Antibody Fv variants against a Bacteroidales DNA-binding protein

Target sequence: MNGNVWMSDFEIAELFGVTFAAVSSNIKSIFKTGVLKECSVSRYIRLENGNRADVYNLEMITALAFRLNSLPASTFREWLIKRAATATPPIILQVGRDSFLC

Starting Fv: VH: QVQLVQSGAEVKKPGASVKVSCKASGYTFDLPPMNWVRQATGQGLEWMGWMSPLNGKTGYAQKFQGRVTMTRNTSISTAYMELSSLRSEDTAVYYCARGSLESFPSLFGAMGVWGQGTTVTVSS VL: QSVLTQPPSVSAAPGQKVTISCSGSSSNTDIFSVYWYQQLPGTAPKLLIYSNSNRPSGIPDRFSGSKSGTSATLGITGLQTGDEADYYCGTRLFSGGYILVFGGGTKLTVL

Predicted structure:
Amino acid sequence: MNGNVWMSDFEIAELFGVTFAAVSSNIKSIFKTGVLKECSVSRYIRLENGNRADVYNLEMITALAFRLNSLPASTFREWLIKRAATATPPIILQVGRDSFLC
Amino acid sequence: QVQLVQSGAEVKKPGASVKVSCKASGYTFDLPPMNWVRQATGQGLEWMGWMSPLNGKTGYAQKFQGRVTMTRNTSISTAYMELSSLRSEDTAVYYCARGSLESFPSLFGAMGVWGQGTTVTVSS
Amino acid sequence: QSVLTQPPSVSAAPGQKVTISCSGSSSNTDIFSVYWYQQLPGTAPKLLIYSNSNRPSGIPDRFSGSKSGTSATLGITGLQTGDEADYYCGTRLFSGGYILVFGGGTKLTVL
């Protein structure tokens, strides 16, 4: 799977086997905390069916996996943790060297 | 290139158990769940359950709760389905089927790659 | 019997169009995506349509899927004799505790 993933709230609900309402309420809660910035983790796009939707990146999808109570969500987050734990040692980066504004 | 290869046909007596294996190749045996589906002769498909190769967690159809156990051995990329207390109604072809990698949304809801099937016959 | 209802059989001549219905309920197909599988005689099933309307790689565009409310439809145009098969819809029943289910299947005969 590619590391550059974008999914609508409906697609996230399908992935994790939960309702759209559960996804939507958790997205709102995450934004309310300020942990994730909407401009950093979401875009507004046109879907293949012609409708428009907000889509969310892997960072938001991951945050949702930790908030949702489903077997697919637990499997997905354990998979991410395994990948991180077995990855090539990270290249050290200067975080915040050139701050990025949304 | 992606393959699921199942163990050979089995003949069992009522009351016995059967354990079918499903060896995966051509992909990483971790995130996509492994499903088990059976089909009696001339009948439809019946979903039995799924197992995560990553963590070994399972979800079983209620009909099979208490009789089915789905496991894996990650070192040889192999999934197993064991069905106990066999009856003649358990005579069927048993398939393993991997979750779809066509998209993330379909990963846990669709079965994208299927094994060839294992015929299990239960007769006295 | 089956949570998902399909007609037991459909038939049409080569080159024609056929549709296969899959009726669910407010607790499954209204909420969750519908998937379609083709089973050619003597073979394992194959995923034909995922997420209501998307085709996996290698599935020709004469196969289509749609969903409206609690019902889903598989459409097949330009029928070929090689399309003679059993077709199953599938969906999810419960959020959080994962039960997948198939329809009873539809036998397509190409006359």

The target was a Bacteroidales DNA-binding protein from a cluster with a Type I restriction-modification system, and the sequence may cover only one domain. All structures and effects on binding were computed by structure prediction rather than measured. Numbering runs sequentially along each chain, with binder residues labelled heavy or light.

The modelled site was mostly helical. On one side, heavy L31 and L54 lay against target W79, while heavy D30 formed salt bridges with target K82 and R83, and heavy K57 with target E78. CDR-H3 covered a hydrophobic patch that included target M7, L15 and F76. On the other side, light S33, Y35 and S51 hydrogen-bonded to target E14. Each trial was made from, and compared with, the best design up to that point, called the template.

Trial 1. Heavy K to L at position 57, together with light F to Y at position 32, sent computed binding sharply down. Heavy K57 had paired with target E78, and light F32 had rested on target G17. The variant could not be placed reliably on the target. Loss of the salt bridge was a plausible cause, but its effect could not be separated from that of the added hydroxyl.

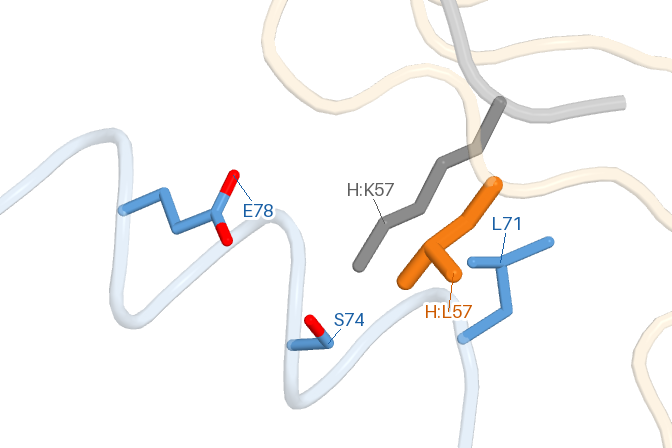
Heavy K to L at position 57 is shown near target L71, S74 and E78, with the old side chain gray, the new one orange and target residues blue. Throughout, dashed lines are the polar contacts of just the one model drawn; a bond that most other predictions lack is treated as absent in the text.

Trial 2. Light G to A at position 96 left computed binding about the same. The glycine, in CDR-L3, had only grazed target N69, S70 and L71, and the alanine made no lasting contact. Heavy F104 also lost contact with target M1. The methyl group appeared to offer nothing, and the template was retained.

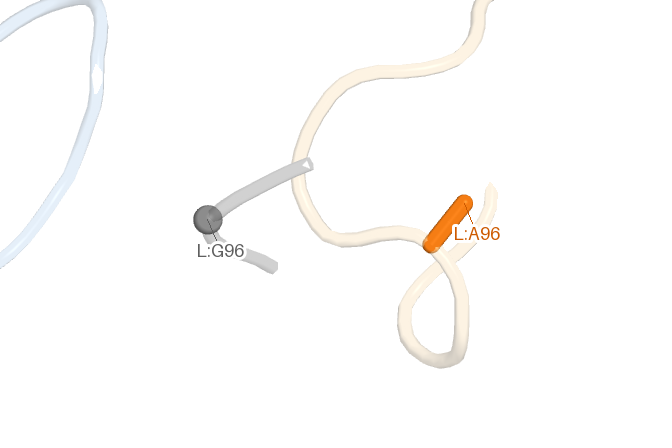
Light G to A at position 96 is shown with the old binder laid onto the new pose and no target residue close enough to draw.

Trial 3. With heavy F to L at position 104, the Fv was predicted to bind better, and it became the template. The phenylalanine, in CDR-H3, had spread across target M1, V5, M7, F76 and W79, whereas leucine settled against target M7, L15 and F76. Elsewhere, light S33 gained packing against target E14, and heavy D30 lost its salt bridge to target R83. A smaller, branched side chain may have fitted this hydrophobic patch better than a flat ring.

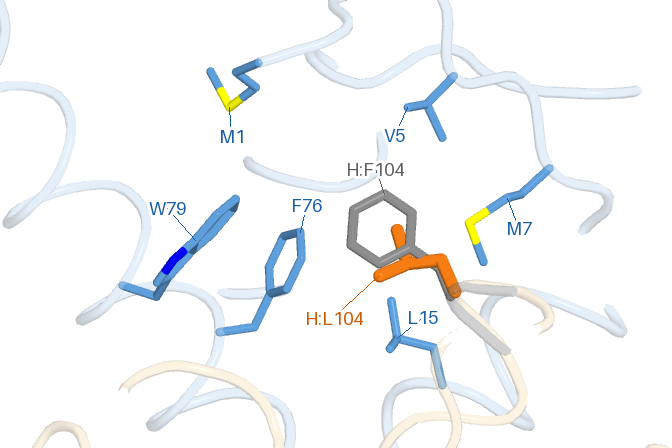
Heavy F to L at position 104 is shown among target M1, V5, M7, L15, F76 and W79.

Trial 4. Combining heavy M to L at position 34 with heavy L to P at position 104 gave a variant predicted to bind far worse. No dependable complex emerged. Heavy M34 had made no persistent target contact, while heavy L104 had engaged target M7, L15 and F76. Proline probably gave up that packing and constrained the loop, although the replacement at position 34 could also have contributed.

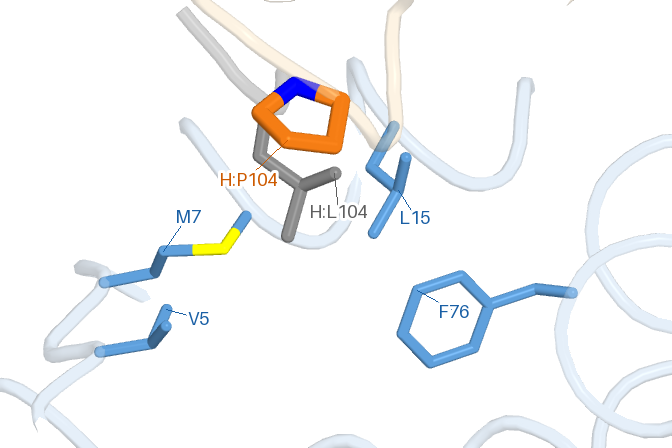
Heavy L to P at position 104 is shown with target V5, M7, L15 and F76, the variant laid onto the earlier pose.

Trial 5. After heavy P to F at position 33, computed binding fell steeply. This CDR-H1 proline had no stable contact with the target, and the variant's placement was uncertain, so contacts did not explain the result. The proline may have supported the shape of the loop, or the larger ring may have crowded its neighbours.

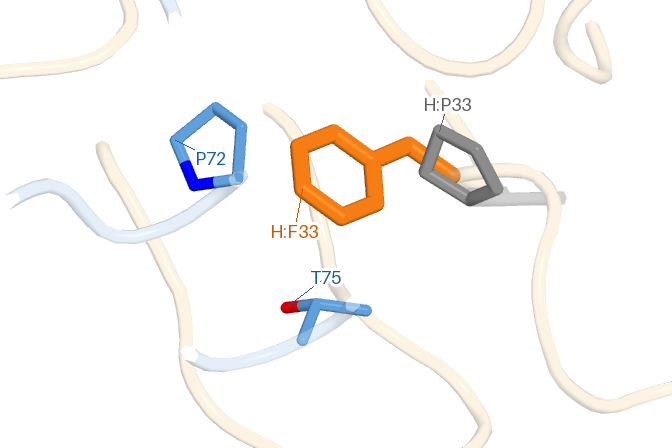
Heavy P to F at position 33 is shown near target P72 and T75.

Trial 6. Light S to D at position 33 was predicted to make binding far worse. The CDR-L1 serine had hydrogen-bonded to target E14 and packed against it, and the variant had no convincing binding mode. Aspartate would put a negative charge beside that glutamate in place of a hydrogen-bond donor, which likely accounted for the loss.

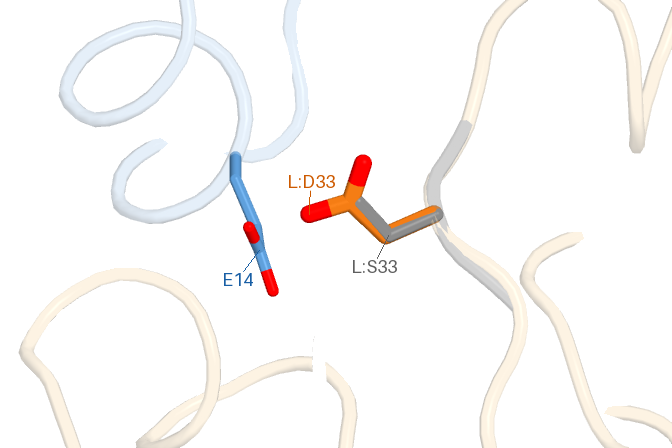
Light S to D at position 33 is shown beside target E14, the variant laid onto the earlier pose.

Trial 7. Heavy P to A at position 105 raised computed binding and was carried forward. The proline had contacted target M7, E11 and E14. Alanine kept the contacts with both glutamates and added a backbone-to-backbone hydrogen bond with target L15. Light G96 gained a similar bond with target G17, while light F32 lost its contact there. Unlike proline, alanine has a backbone NH and allows more torsional freedom, either of which may have helped CDR-H3 settle on the target.

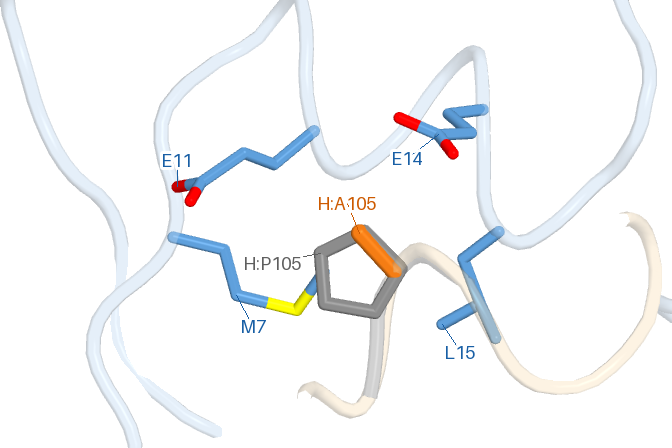
Heavy P to A at position 105 is shown with target M7, E11, E14 and L15.

Trial 8. Heavy L to I at position 54 and light V to I at position 34 together made no appreciable difference to computed binding, and neither was kept. In CDR-H2, heavy I54 still met target W79 and K82 but no longer target E78. Heavy D30 gained packing on target W79 and a salt bridge to target R83, perhaps offsetting that loss. Light position 34 had no regular target contact in either form.

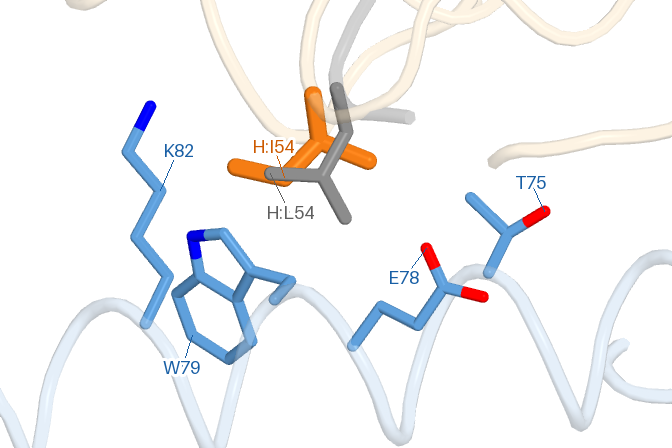
Heavy L to I at position 54 is shown with target T75, E78, W79 and K82.

Trial 9. The variant with heavy L to V at position 31 was predicted to bind far worse. The CDR-H1 leucine had lain against target W79, and with valine the complex could not be modelled with confidence. Valine is also hydrophobic but is shorter and branches nearer the backbone, so it may have failed to reach the indole ring.

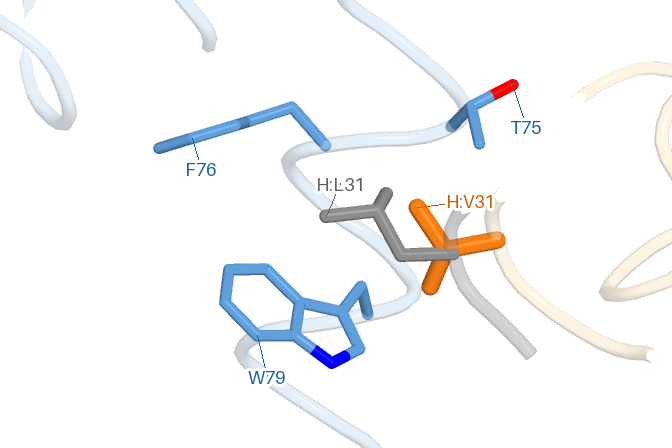
Heavy L to V at position 31 is shown near target T75, F76 and W79.

Trial 10. With light G to W at position 97, computed binding held roughly level, and the template stood. The CDR-L3 glycine had brushed target P72, but the tryptophan found no consistent partner, suggesting that its bulk lay clear of the interface. Light R92 lost a hydrogen bond to the backbone of target E14 at little apparent cost.

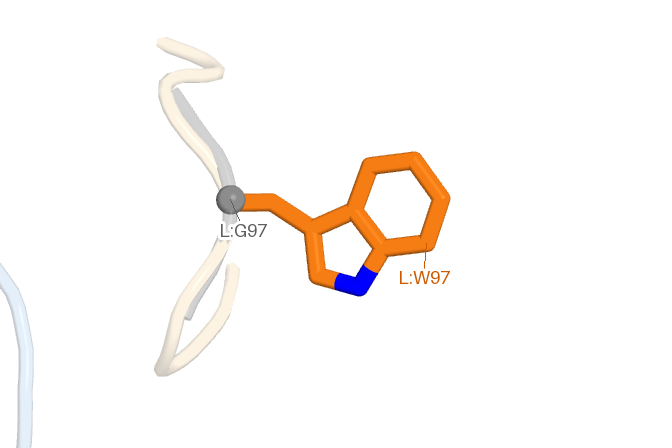
Light G to W at position 97 is shown with no target residue near enough to draw.

Trial 11. Pairing heavy D to F at position 30 with light Y to R at position 35 drove computed binding far down. In the template, heavy D30 had hydrogen-bonded to target W79, and light Y35 to target E14. The variant yielded no trustworthy pose. Although arginine can pair with glutamate, it may not have fitted in place of the tyrosine, and either replacement could have caused the drop.

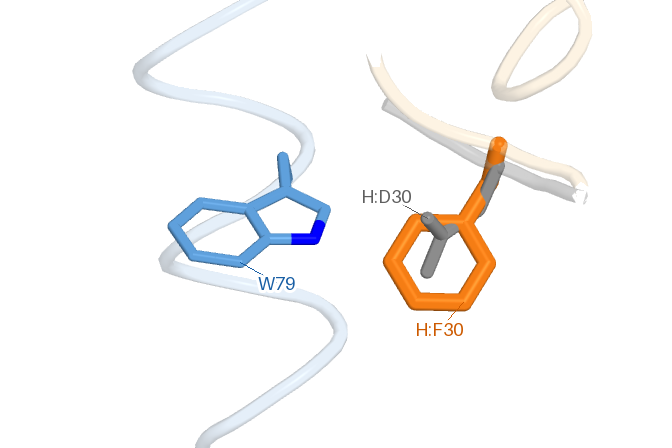
Heavy D to F at position 30 is shown beside target W79, the variant laid onto the earlier pose.

Trial 12. When light T to S at position 29 was combined with light F to A at position 94, computed binding went up, and both entered the template. Neither original residue had held a steady target contact. Light S29 also made none, and light A94 only skimmed target G17. Light F32 regained its contact with target G17, while heavy L107 lost its own with target L15. The smaller side chains may have let CDR-L1 and CDR-L3 sit more comfortably, but the contacts gave no clear explanation and neither replacement was tested alone.

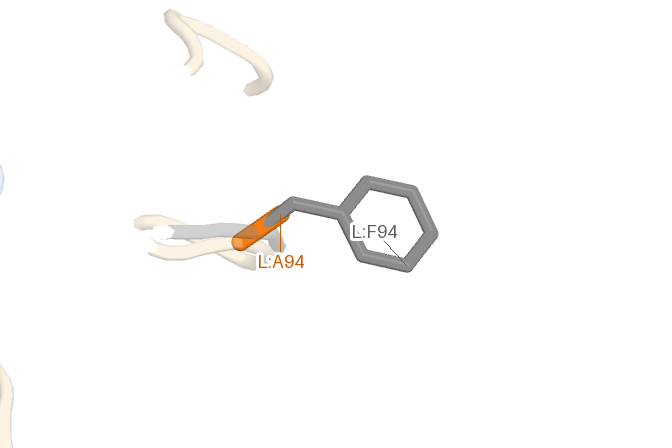
Light F to A at position 94 is shown with no target residue within drawing range.

Trial 13. Light S to Y at position 95 left computed binding essentially unchanged and was not adopted. The serine had been in marginal contact with target G17, V18 and T19, whereas tyrosine packed against the latter two. Heavy D30 also gained a hydrogen bond to target W79. Extra contact with this target loop seemed to count for little.

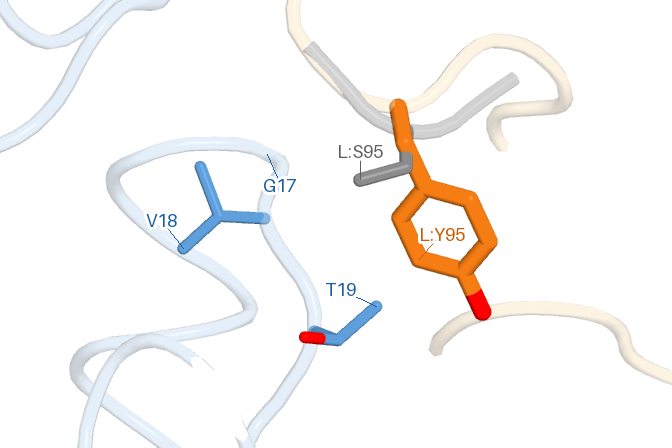
Light S to Y at position 95 is shown with target G17, V18 and T19.

Trial 14. An Fv carrying heavy D to F at position 30 and light S to K at position 33 was predicted to bind far worse. Its position on the target was unresolved. Heavy D30 had only lightly touched target W79 and R83 in this template, while light S33 still hydrogen-bonded to target E14. Lysine may have been too long for that spot despite its complementary charge. However, heavy F30 was also present in trial 11 and could have contributed to both losses.

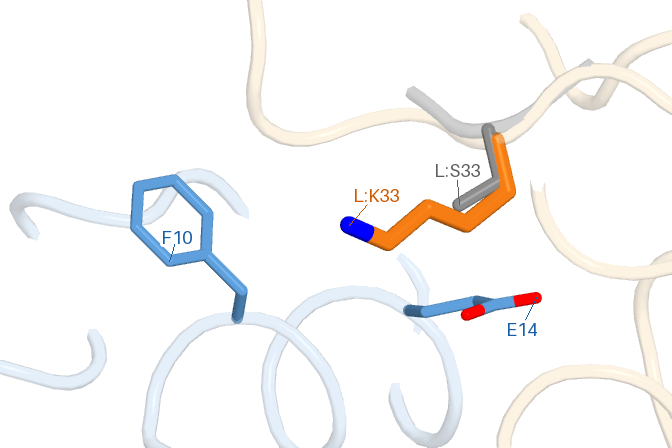
Light S to K at position 33 is shown with target F10 and E14, the variant laid onto the earlier pose.

Trial 15. Heavy L to F at position 31 lowered computed binding. Like leucine, phenylalanine lay against target W79, but packing was lost between heavy W50 and target L71 and between heavy N55 and target E78. New contacts from heavy L107 to target L15 and F76, and a salt bridge from heavy D30 to target R83, did not compensate. The larger ring may have shifted the heavy chain. Taken with trial 9, this suggested a preference for the size and shape of leucine.

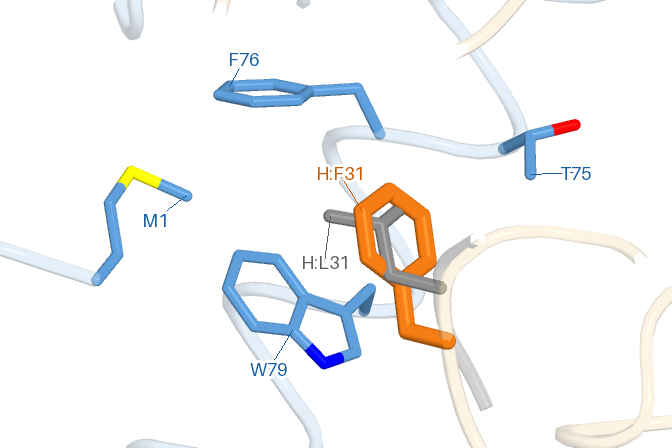
Heavy L to F at position 31 is shown with target M1, T75, F76 and W79.

Trial 16. With light I to F at position 31, the design was predicted to bind worse. The isoleucine had packed against target T19, whereas phenylalanine made no sustained contact. Target E14 lost its hydrogen bond from light S51 and its packing with light S33 and heavy A105, though it gained contact with light F32. Heavy D30 and L54 picked up target R83 and T75, respectively. The ring may have unsettled CDR-L1 and, through it, the network around target E14.

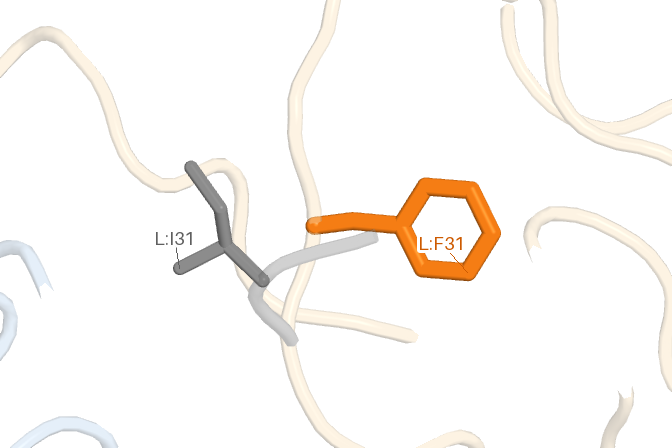
Light I to F at position 31 is shown with the old binder laid onto the new pose and no target residue close enough to draw.

The best design was the template from trial 12. It carried heavy F to L at position 104, heavy P to A at position 105, light T to S at position 29 and light F to A at position 94. It was predicted to bind far better than the starting Fv, with moderate confidence in the modelled interface.

Final Fv: VH: QVQLVQSGAEVKKPGASVKVSCKASGYTFDLPPMNWVRQATGQGLEWMGWMSPLNGKTGYAQKFQGRVTMTRNTSISTAYMELSSLRSEDTAVYYCARGSLESLASLFGAMGVWGQGTTVTVSS VL: QSVLTQPPSVSAAPGQKVTISCSGSSSNSDIFSVYWYQQLPGTAPKLLIYSNSNRPSGIPDRFSGSKSGTSATLGITGLQTGDEADYYCGTRLASGGYILVFGGGTKLTVL

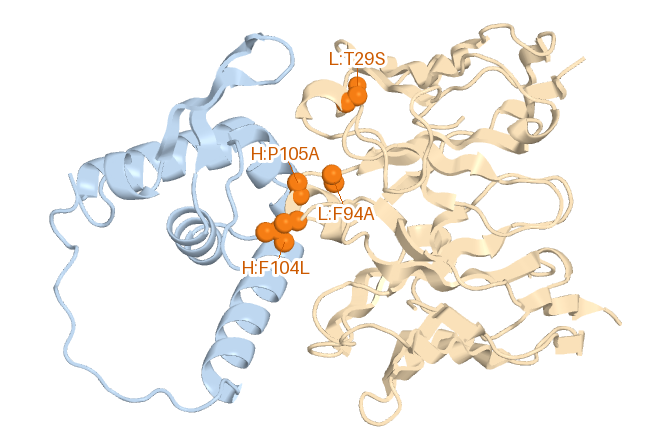
The whole final complex is shown with the target pale blue, the binder pale orange and the side chains that differ from the start as orange spheres.

The predictions favored a binder that engaged three parts of this target. On the hydrophobic patch around target M7, L15 and F76, they preferred leucine to phenylalanine at heavy 104 and alanine to proline at heavy 105, with heavy F108 covering target L15, P72 and T75. Along the helix bearing target E78, W79 and K82, they favored leucine over valine or phenylalanine at heavy 31, supported by an aliphatic residue at heavy 54 and a hydrogen bond from heavy N55. Around target E14, they favored neutral hydroxyl donors at light 33, 35 and 51, flanked by light R92 and G96 bonding to the target backbone and light I31 resting on target T19.

The predictions disfavored aspartate at light 33 and phenylalanine at heavy 33 or light 31. Proline at heavy 104, phenylalanine at heavy 30, leucine at heavy 57 and positive charges at light 33 or 35 were also suspect, although each was tested only in a pair. Larger side chains at light 95 to 97 were tolerated but brought no computed gain.